Substitutions in a minibinder against a DUF4143 domain-containing protein

The target was a DUF4143 domain-containing protein from Piscirickettsiaceae, possibly a single domain of it.

Target sequence: MARWFVKDSAKETIQLHQSQTEFSWHGYQKQVIRPSGSQKKDKFTTYQVANQELLYLEKNLKFTWSPGLFDSTSIVYAIQWYAKQHRDLNQAKLQLHVGKKQYPLHFSEQYQAAMVQLGYGRSAAEKFRFGNQRYEIDLWLLPQVEYFPGKVRIYDREEKQTLLLTLQKLPKFN

Starting binder sequence: MKIIVEVDEFFPDDVSSLSLEANVTIKIIDEDTGKIIIQLFNQEVEIEIDSEDSLSESEKIKKLKKYLKKYLD

Predicted structure:
């Protein structure tokens, strides 16, 4: 029974500013955690926002920061924030920061009456499509669950690979 | 607002389609109060490689390992 293929793990910690008028990305750290006894050290990737600049700490690099800039994880929740508040996604000016590059993420289509298969059953959803020259993203939001993301599909045109994230259980709201 | 995502337990799911699964745990935290607003446990993630070309099974496994190395490096 080969339940564990790779013993490494990853942890992302993302800092966001959220209000009635703002949802913006201000900090990010990814830590790749090596198994005990590994010859490799843990790896850190850290971004911080200071003075409207994005700082990549480990590489000592600077990038332009804008209110619409997000990493690939947090951009899903930014889209949720816009959709839940019925804000115009065409005006969001979303940008996706991946590696050392920033890609505009263009909203193209919305399907209000979609169905999605989740780990706990089929659900009604609103489906949103975004893209750029490299990525195509489909996002199924669940209006009945605070527009929580039920499913995310990311196609990387360069690598010809699809990442699918599917909600397995209803989230616990406190 | 803080989001914490942990990804582990990488394993192959379907050799013919060459999918990879991972366990994902997400916490969304209100930093002003320190309260966990939303918590998900044991989410599953699937990673599929588009195999429009006629790749052998060993070539597909190699691409999947390359993806994991890229994500974990």
């Amino acid at each position: 029974m080969a339940r564990w293929f790779v013993k490494d793990s990853a942890k992302e910690t993302i800092q966001l500013h959220q209000s009635q008028t703002e949802f913006s990305w201000h900090g990010y750290q990814k830590q790749v955690i090596r198994p005990s006894g590994s010859q490799k050290k843990d790896k850190f990737t850290t971004y911080q926002v200071a003075n409207q600049e994005l700082l990549y700490l480990e590489k000592n690099l600077k990038f332009t920061w804008s209110p619409g800039l997000f990493d690939s994880t947090s951009i899903v929740y930014a889209i949720q924030w816009y959709a839940k508040q019925h804000r115009d996604l065409n005006q969001a000016k979303l940008q996706l920061h991946v590696g050392k590059k920033q890609y505009p993420l263009h909203f193209s289509e919305q399907y209000q009456a979609a169905m999605v298969q989740l780990g706990y059953g089929r659900s009604a959803a609103e489906k949103f499509r975004f893209g750029n020259q490299r990525y195509e993203i489909d996002l199924w939001l669940l209006p009945q669950v605070e527009y929580f993301p039920g499913k995310v599909r990311i196609y990387d045109r360069e690598e010809k690979q699809t990442l699918l994230l599917t909600l397995q259980k209803l989230p616990k709201f406190n | 607002m803080k989001i914490i995502v942990e990804v582990d337990e990488f394993f192959p799911d379907d050799v013919s389609s060459l999918s990879l699964e991972a366990n994902v745990t997400i916490k969304i935290i209100d930093e002003d109060t320190g309260k966990i607003i939303i918590q998900l446990f044991n989410q599953e993630v699937e990673i599929e490689i588009d195999s429009e070309d006629s790749l052998s099974e060993s070539e597909k496994i190699k691409k999947l390992k390359k993806y994991l190395k890229k994500y974990l490096d």

All structures and binding outcomes described here were predicted by computation, not measured.

1. With Ile36→Val and Leu40→Met, both in its third strand, the binder was predicted to engage the target better than the starting design. Leu40 had rested against target Phe148, Leu167 and Pro171, whereas Met40 made a backbone hydrogen bond to target Gln168. Val36 took over from its neighbour Ile37 the backbone pairing with target Asn174. A realigned strand may explain the gain, though neither substitution was tested alone. This candidate became the running best.

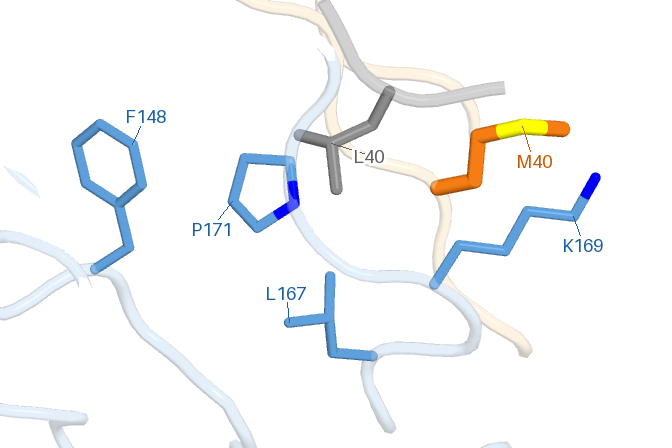
Leu40→Met, with the old side chain in gray, the new one in orange, and target Phe148, Leu167, Lys169 and Pro171 in blue. Here and below, any dashes link polar atoms that lie close in one sampled model; some don't hold up in repeat predictions, and the text doesn't count them.

2. For Glu44→Lys with Ile47→Leu, further along that strand, modelled binding strength seemed lower than for the running best. Leu47 settled against target Gln161 and Leu163, where isoleucine had made little contact. However, the binder shifted, and the backbone at position 44 paired with target Thr166 instead of Leu164. The displacement may have outweighed the added packing, and the pair was dropped.

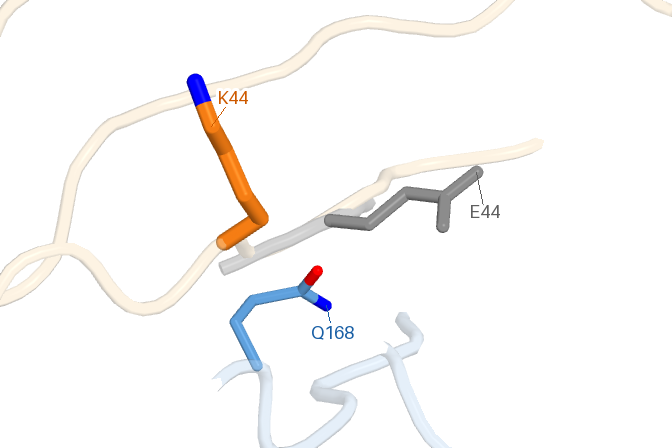
Glu44→Lys beside target Gln168, with the old binder laid onto the new pose.

3. The candidate carrying Phe11→Glu in a loop and Gln43→Val in the third strand had higher predicted affinity than the running best. Phe11 had leaned on target Arg3, while Glu11 only grazed target Phe5. Val43 kept the glutamine's partners, target Leu163 and Leu165. Valine is nonpolar and favors strands, so it plausibly suited these leucines better, although its share of the gain was not isolated. Both substitutions were carried forward.

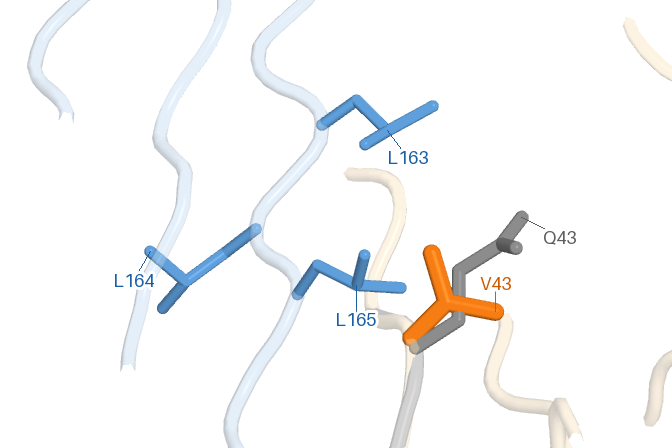
Gln43→Val with target Leu163, Leu164 and Leu165.

4. Computed on this new background, Glu44→Lys with Ile47→Leu left binding about the same. This time Lys44 retained the backbone bond to target Leu164, an interaction that needs no particular side-chain charge, and Leu47 lay against target Gln161. The contrast with candidate 2 suggested that the earlier penalty came from the shifted pose. The running best was retained.

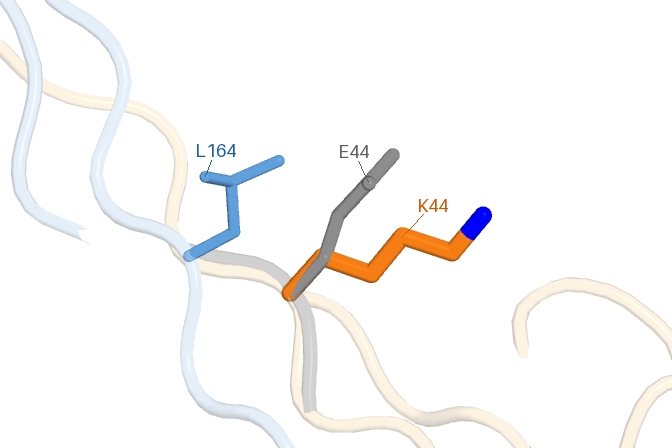
Glu44→Lys beside target Leu164.

5. Asn42→Asp in the third strand and Asp50→Glu in the following loop amounted to a large downgrade in predicted binding. Asp42 gained a salt bridge to target Lys169 but lost the backbone bond to target Thr166. Glu50 exchanged the aspartate's salt bridge with target Lys160 for backbone pairing there and a hydrogen bond to target Tyr155. The binder moved, and the new polar contacts apparently did not make up for the altered pairing. Neither substitution was kept.

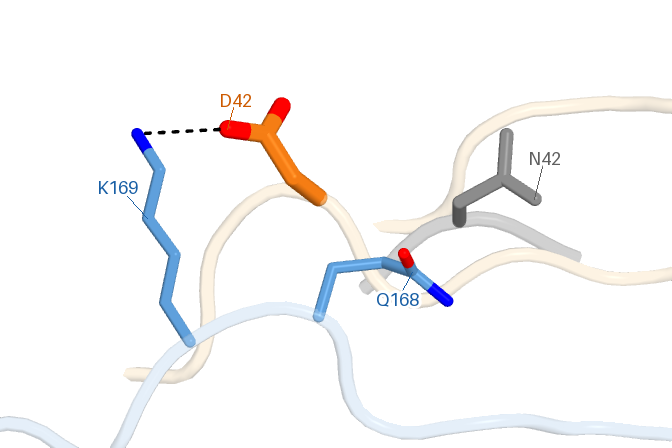
Asn42→Asp near target Gln168 and Lys169, with the old binder superimposed on the new pose.

6. In the calculations, Ile38→Ala in the third strand with Tyr67→Glu in the helix appeared to compromise binding. Ala38 preserved the backbone bond to target Lys172. Tyr67 had packed against target Gln161, and Glu67 hydrogen-bonded to that residue but brought a negative charge close to target Glu159. Repulsion was a plausible cost, as was alanine's weaker preference for strands. The candidate was set aside.

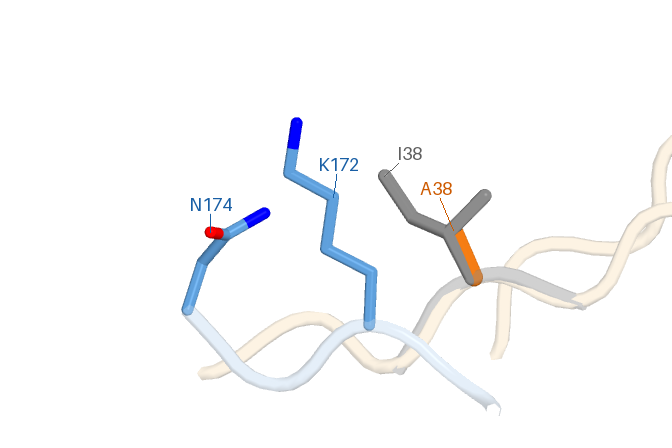
Ile38→Ala with target Lys172 and Asn174.

7. Once the binder took on Met1→Phe in the first strand and Asp50→Asn, its expected engagement was severely impaired. Phe1 still touched target Leu16 and Gln18 but lost methionine's contact with target Phe23, and binder Ile3 and Val5 also gave up some packing. Neutral Asn50 paired with the backbone of target Lys160 and hydrogen-bonded to target Thr162, but could not supply the salt bridge. Either site could have been responsible, and both substitutions were discarded.

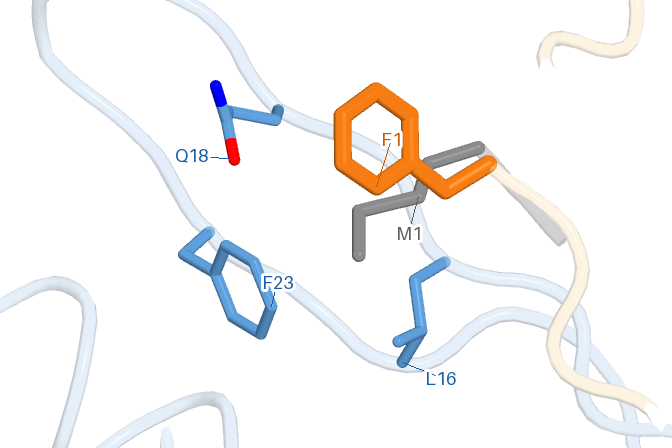
Met1→Phe with target Leu16, Gln18 and Phe23.

8. For Glu11→Gln in a loop with Ile26→Leu in the second strand, predicted binding strength seemed level with the running best. Gln11, like the glutamate, only brushed target Phe5, and Leu26 maintained the contact with target Tyr77. The charge at position 11 therefore seemed dispensable, and the tyrosine ring appeared to accept either aliphatic isomer. The running best stood.

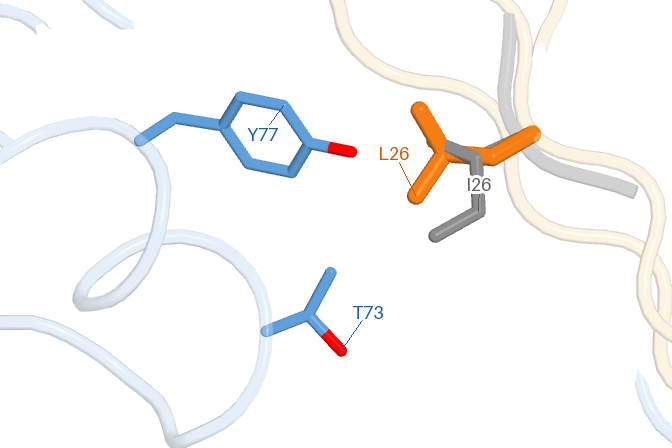
Ile26→Leu with target Thr73 and Tyr77.

9. The candidate combining Ile3→Phe in the first strand with Val45→Asn in the third had far lower computed affinity than the running best. Phe3 kept isoleucine's partners, target Ile14, Leu16 and Tyr77. Asn45 stayed against target Leu163 and hydrogen-bonded to target Gln161, where valine had simply packed. These similar contacts did not explain so large a loss, though crowding by the ring or a polar amide beside leucine may have contributed. The pair was not adopted.

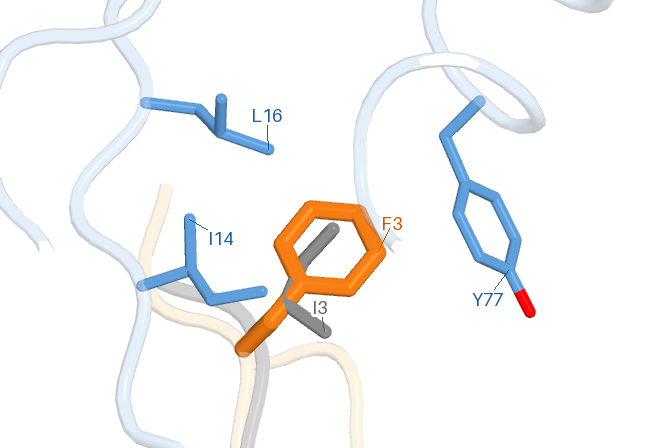
Ile3→Phe with target Ile14, Leu16 and Tyr77.

10. Calculations for Lys35→Ile in the third strand and Leu64→Gly in the helix gave weaker binding. Ile35 could not reproduce lysine's salt bridge to target Glu146 and scarcely reached target Asn174. Gly64 lost leucine's packing against target Trp4, which binder Lys65 also ceased to contact. Glycine tends to destabilize helices as well, offering a further possible cause. Neither change was carried forward.

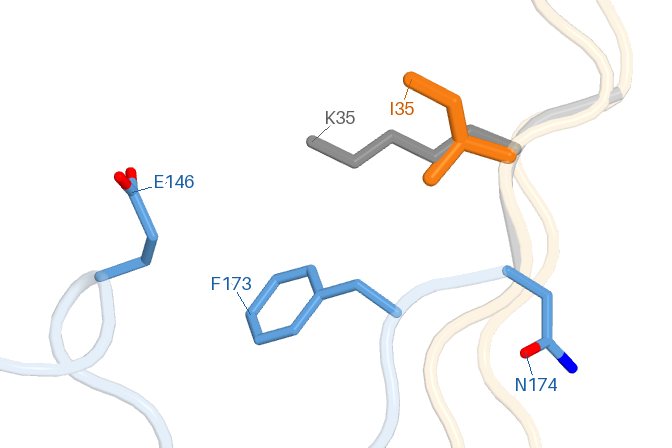
Lys35→Ile with target Glu146, Phe173 and Asn174.

11. Val5→Ile in the first strand with Leu72→Tyr at the helix end represented a steep downgrade in modelled binding. The strand slid by two residues: Ile5 paired with target Ile14 instead of Glu12, and binder Ile3 and Met1 moved along to target Leu16 and Gln18. Leu72 had nestled among target Val6, Asp8 and Val32, but Tyr72 found no lasting partner. One or both larger side chains may have fitted the original pose poorly, and the candidate was dropped.

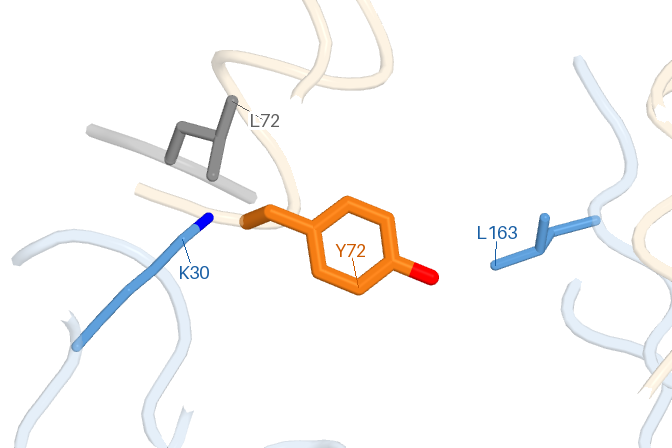
Leu72→Tyr with target Lys30 and Leu163, the old binder overlaid on the new pose.

12. According to the predictions, Phe10→Tyr in a loop with Lys35→His appeared to weaken binding. Either ring at position 10 made only glancing contact near target Val6. Histidine, shorter than lysine and mostly uncharged, lost the salt bridge to target Glu146. That echoed candidate 10, but the bridge had also vanished without evident cost in candidate 8, so it was an incomplete explanation. The running best was unchanged.

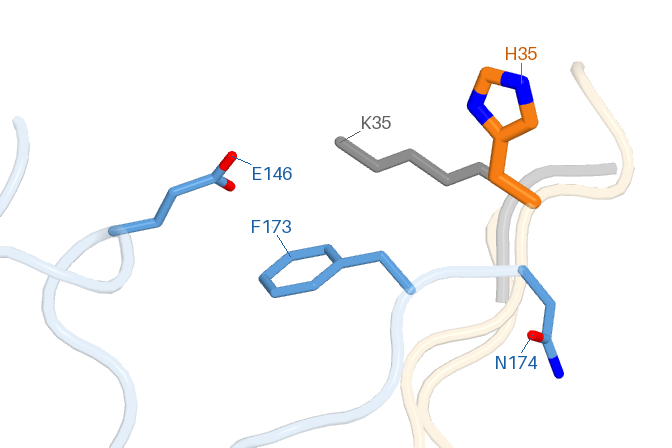
Lys35→His with target Glu146, Phe173 and Asn174.

13. With Phe41→Tyr in the third strand and Lys70→His in the helix, the binder was predicted to engage the target far less well. Phe41 had lain among target Pro149, Leu165, Thr166 and Leu167. Lys70 had formed a salt bridge with target Glu159, despite the nearby positive charge of target Arg134. In the shifted pose, neither replacement held a consistent contact. An added hydroxyl in a largely nonpolar site and the lost charge were both credible causes. Neither substitution was retained.

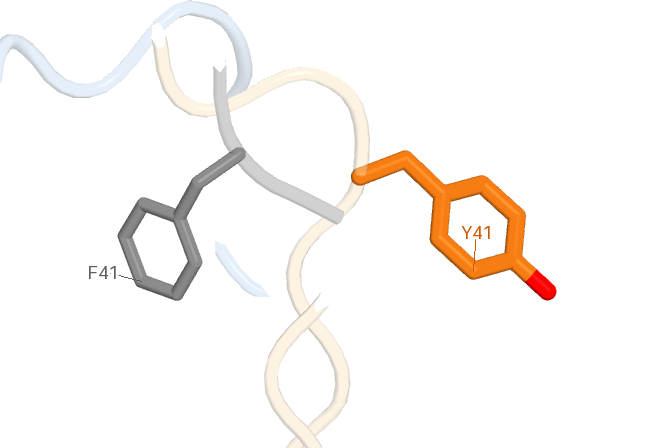
Phe41→Tyr, with the old binder laid onto the new pose and no target residue near enough to draw.

14. For Met1→Phe with Glu46→Met in the third strand, computed binding strength seemed far below that of the running best. Phe1 kept all of methionine's partners this time, but the binder moved, and the backbone at position 46 paired with target Thr166 instead of Thr162. Binder Ile3 and Val5 lost packing as in candidate 7, hinting that Phe1 disturbed its own strand, although it was never tested alone. The pair was discarded.

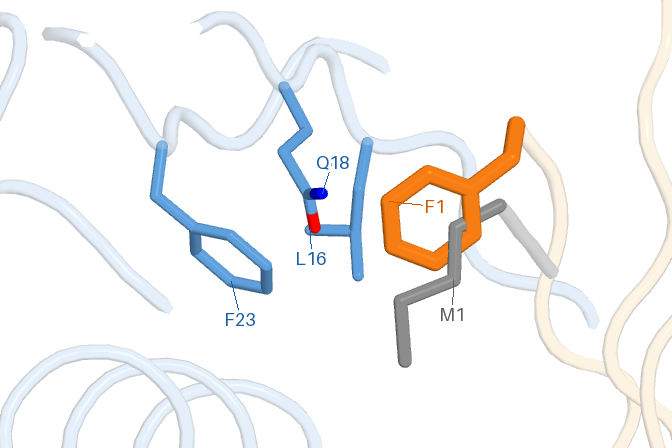
Met1→Phe with target Leu16, Gln18 and Phe23, the old binder superimposed on the new pose.

15. The candidate bearing Glu31→Asp in a loop and Asp73→Gly at the C-terminus had lower predicted affinity than the running best. Asp31 lost a faint contact with target Gln15, and position 73 went from skimming target Lys43 to skimming target Glu12 and Lys30. Such marginal contacts explained little. The cost may have arisen in the helix, where new contacts formed but binder Tyr71 lost its packing with target Ala10 and its hydrogen bond to target Lys30. The candidate was not kept.

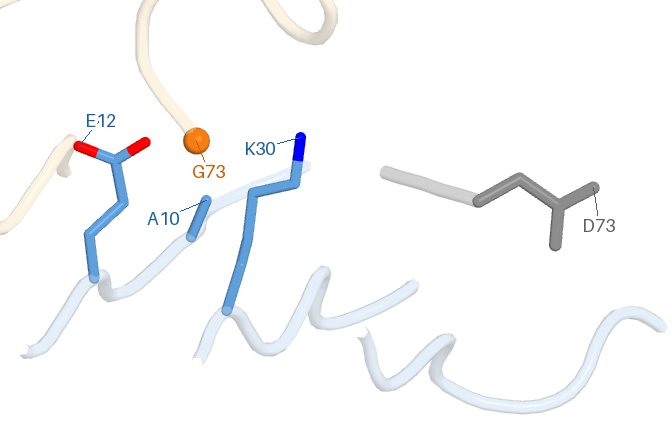
Asp73→Gly with target Ala10, Glu12 and Lys30, the old binder overlaid on the new pose.

16. Computed for Ile37→Val and Gln39→Met, both in the third strand, binding was essentially unaltered. Val37 still met target Phe148 and Phe173. Met39 kept glutamine's packing with target Phe148, Pro149, Leu167 and Pro171, but traded hydrogen bonds to target Tyr77 and the Pro149 backbone for packing against Tyr77. Nonpolar contact may have offset the lost bonds. The running best remained in place.

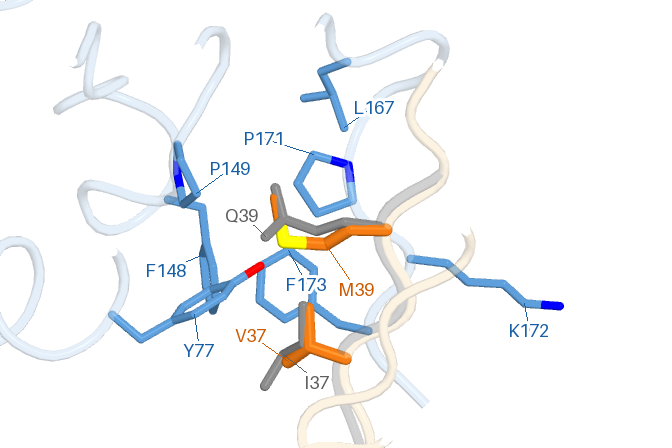
Gln39→Met and Ile37→Val with target Tyr77, Phe148, Pro149, Leu167, Pro171 and Phe173.

The best design overall was candidate 3, which carried Phe11→Glu, Ile36→Val, Leu40→Met and Gln43→Val. Its predicted binding was far better than that of the starting design, and its interface was modelled with confidence.

Final binder sequence: MKIIVEVDEFEPDDVSSLSLEANVTIKIIDEDTGKVIIQMFNVEVEIEIDSEDSLSESEKIKKLKKYLKKYLD

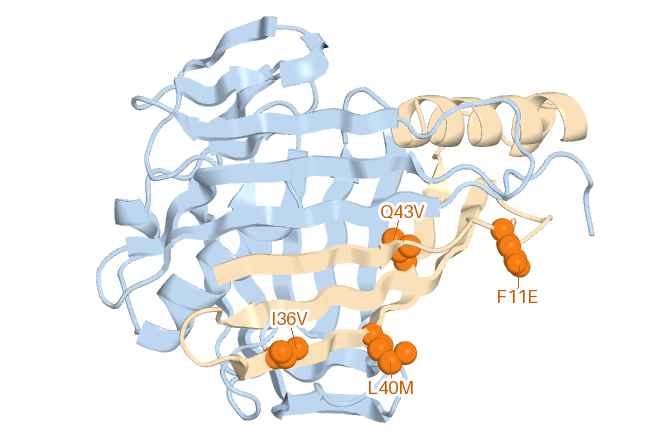
The whole final complex, with the target in pale blue, the binder in pale orange and the side chains that differ from the start as orange spheres.

The predictions favored a binder that paired with two target strands in a particular alignment. Binder positions 1, 3, 5 and 7 ran along target Leu16 to Ala10, while the even positions from 36 to 48 followed target Asn174 to Lys160. On the first strand, the preferred side chains were nonpolar and nonaromatic: Met1, Ile3 and Val5. On the third, binder Phe41, Val43 and Val45 covered the hydrophobic row of target Leu167, Leu165 and Leu163. Similar aliphatic residues were tolerated at binder positions 26 and 37, as was methionine at 39.

Around these strands, the favored design placed binder Leu64 against target Trp4 and binder Leu72 against target Val6 and Val32. Binder Asp50, Lys70 and, less certainly, Lys35 supplied useful charges opposite target Lys160, Glu159 and Glu146, respectively. Because substitutions came in pairs, each individual preference remained an inference. Taken together, the predictions argued against extra bulk at binder positions 1, 3, 5 and 72, polar groups at 41 and 45, glycine within the helix, an acid facing target Glu159, and changes that pulled either strand out of this alignment.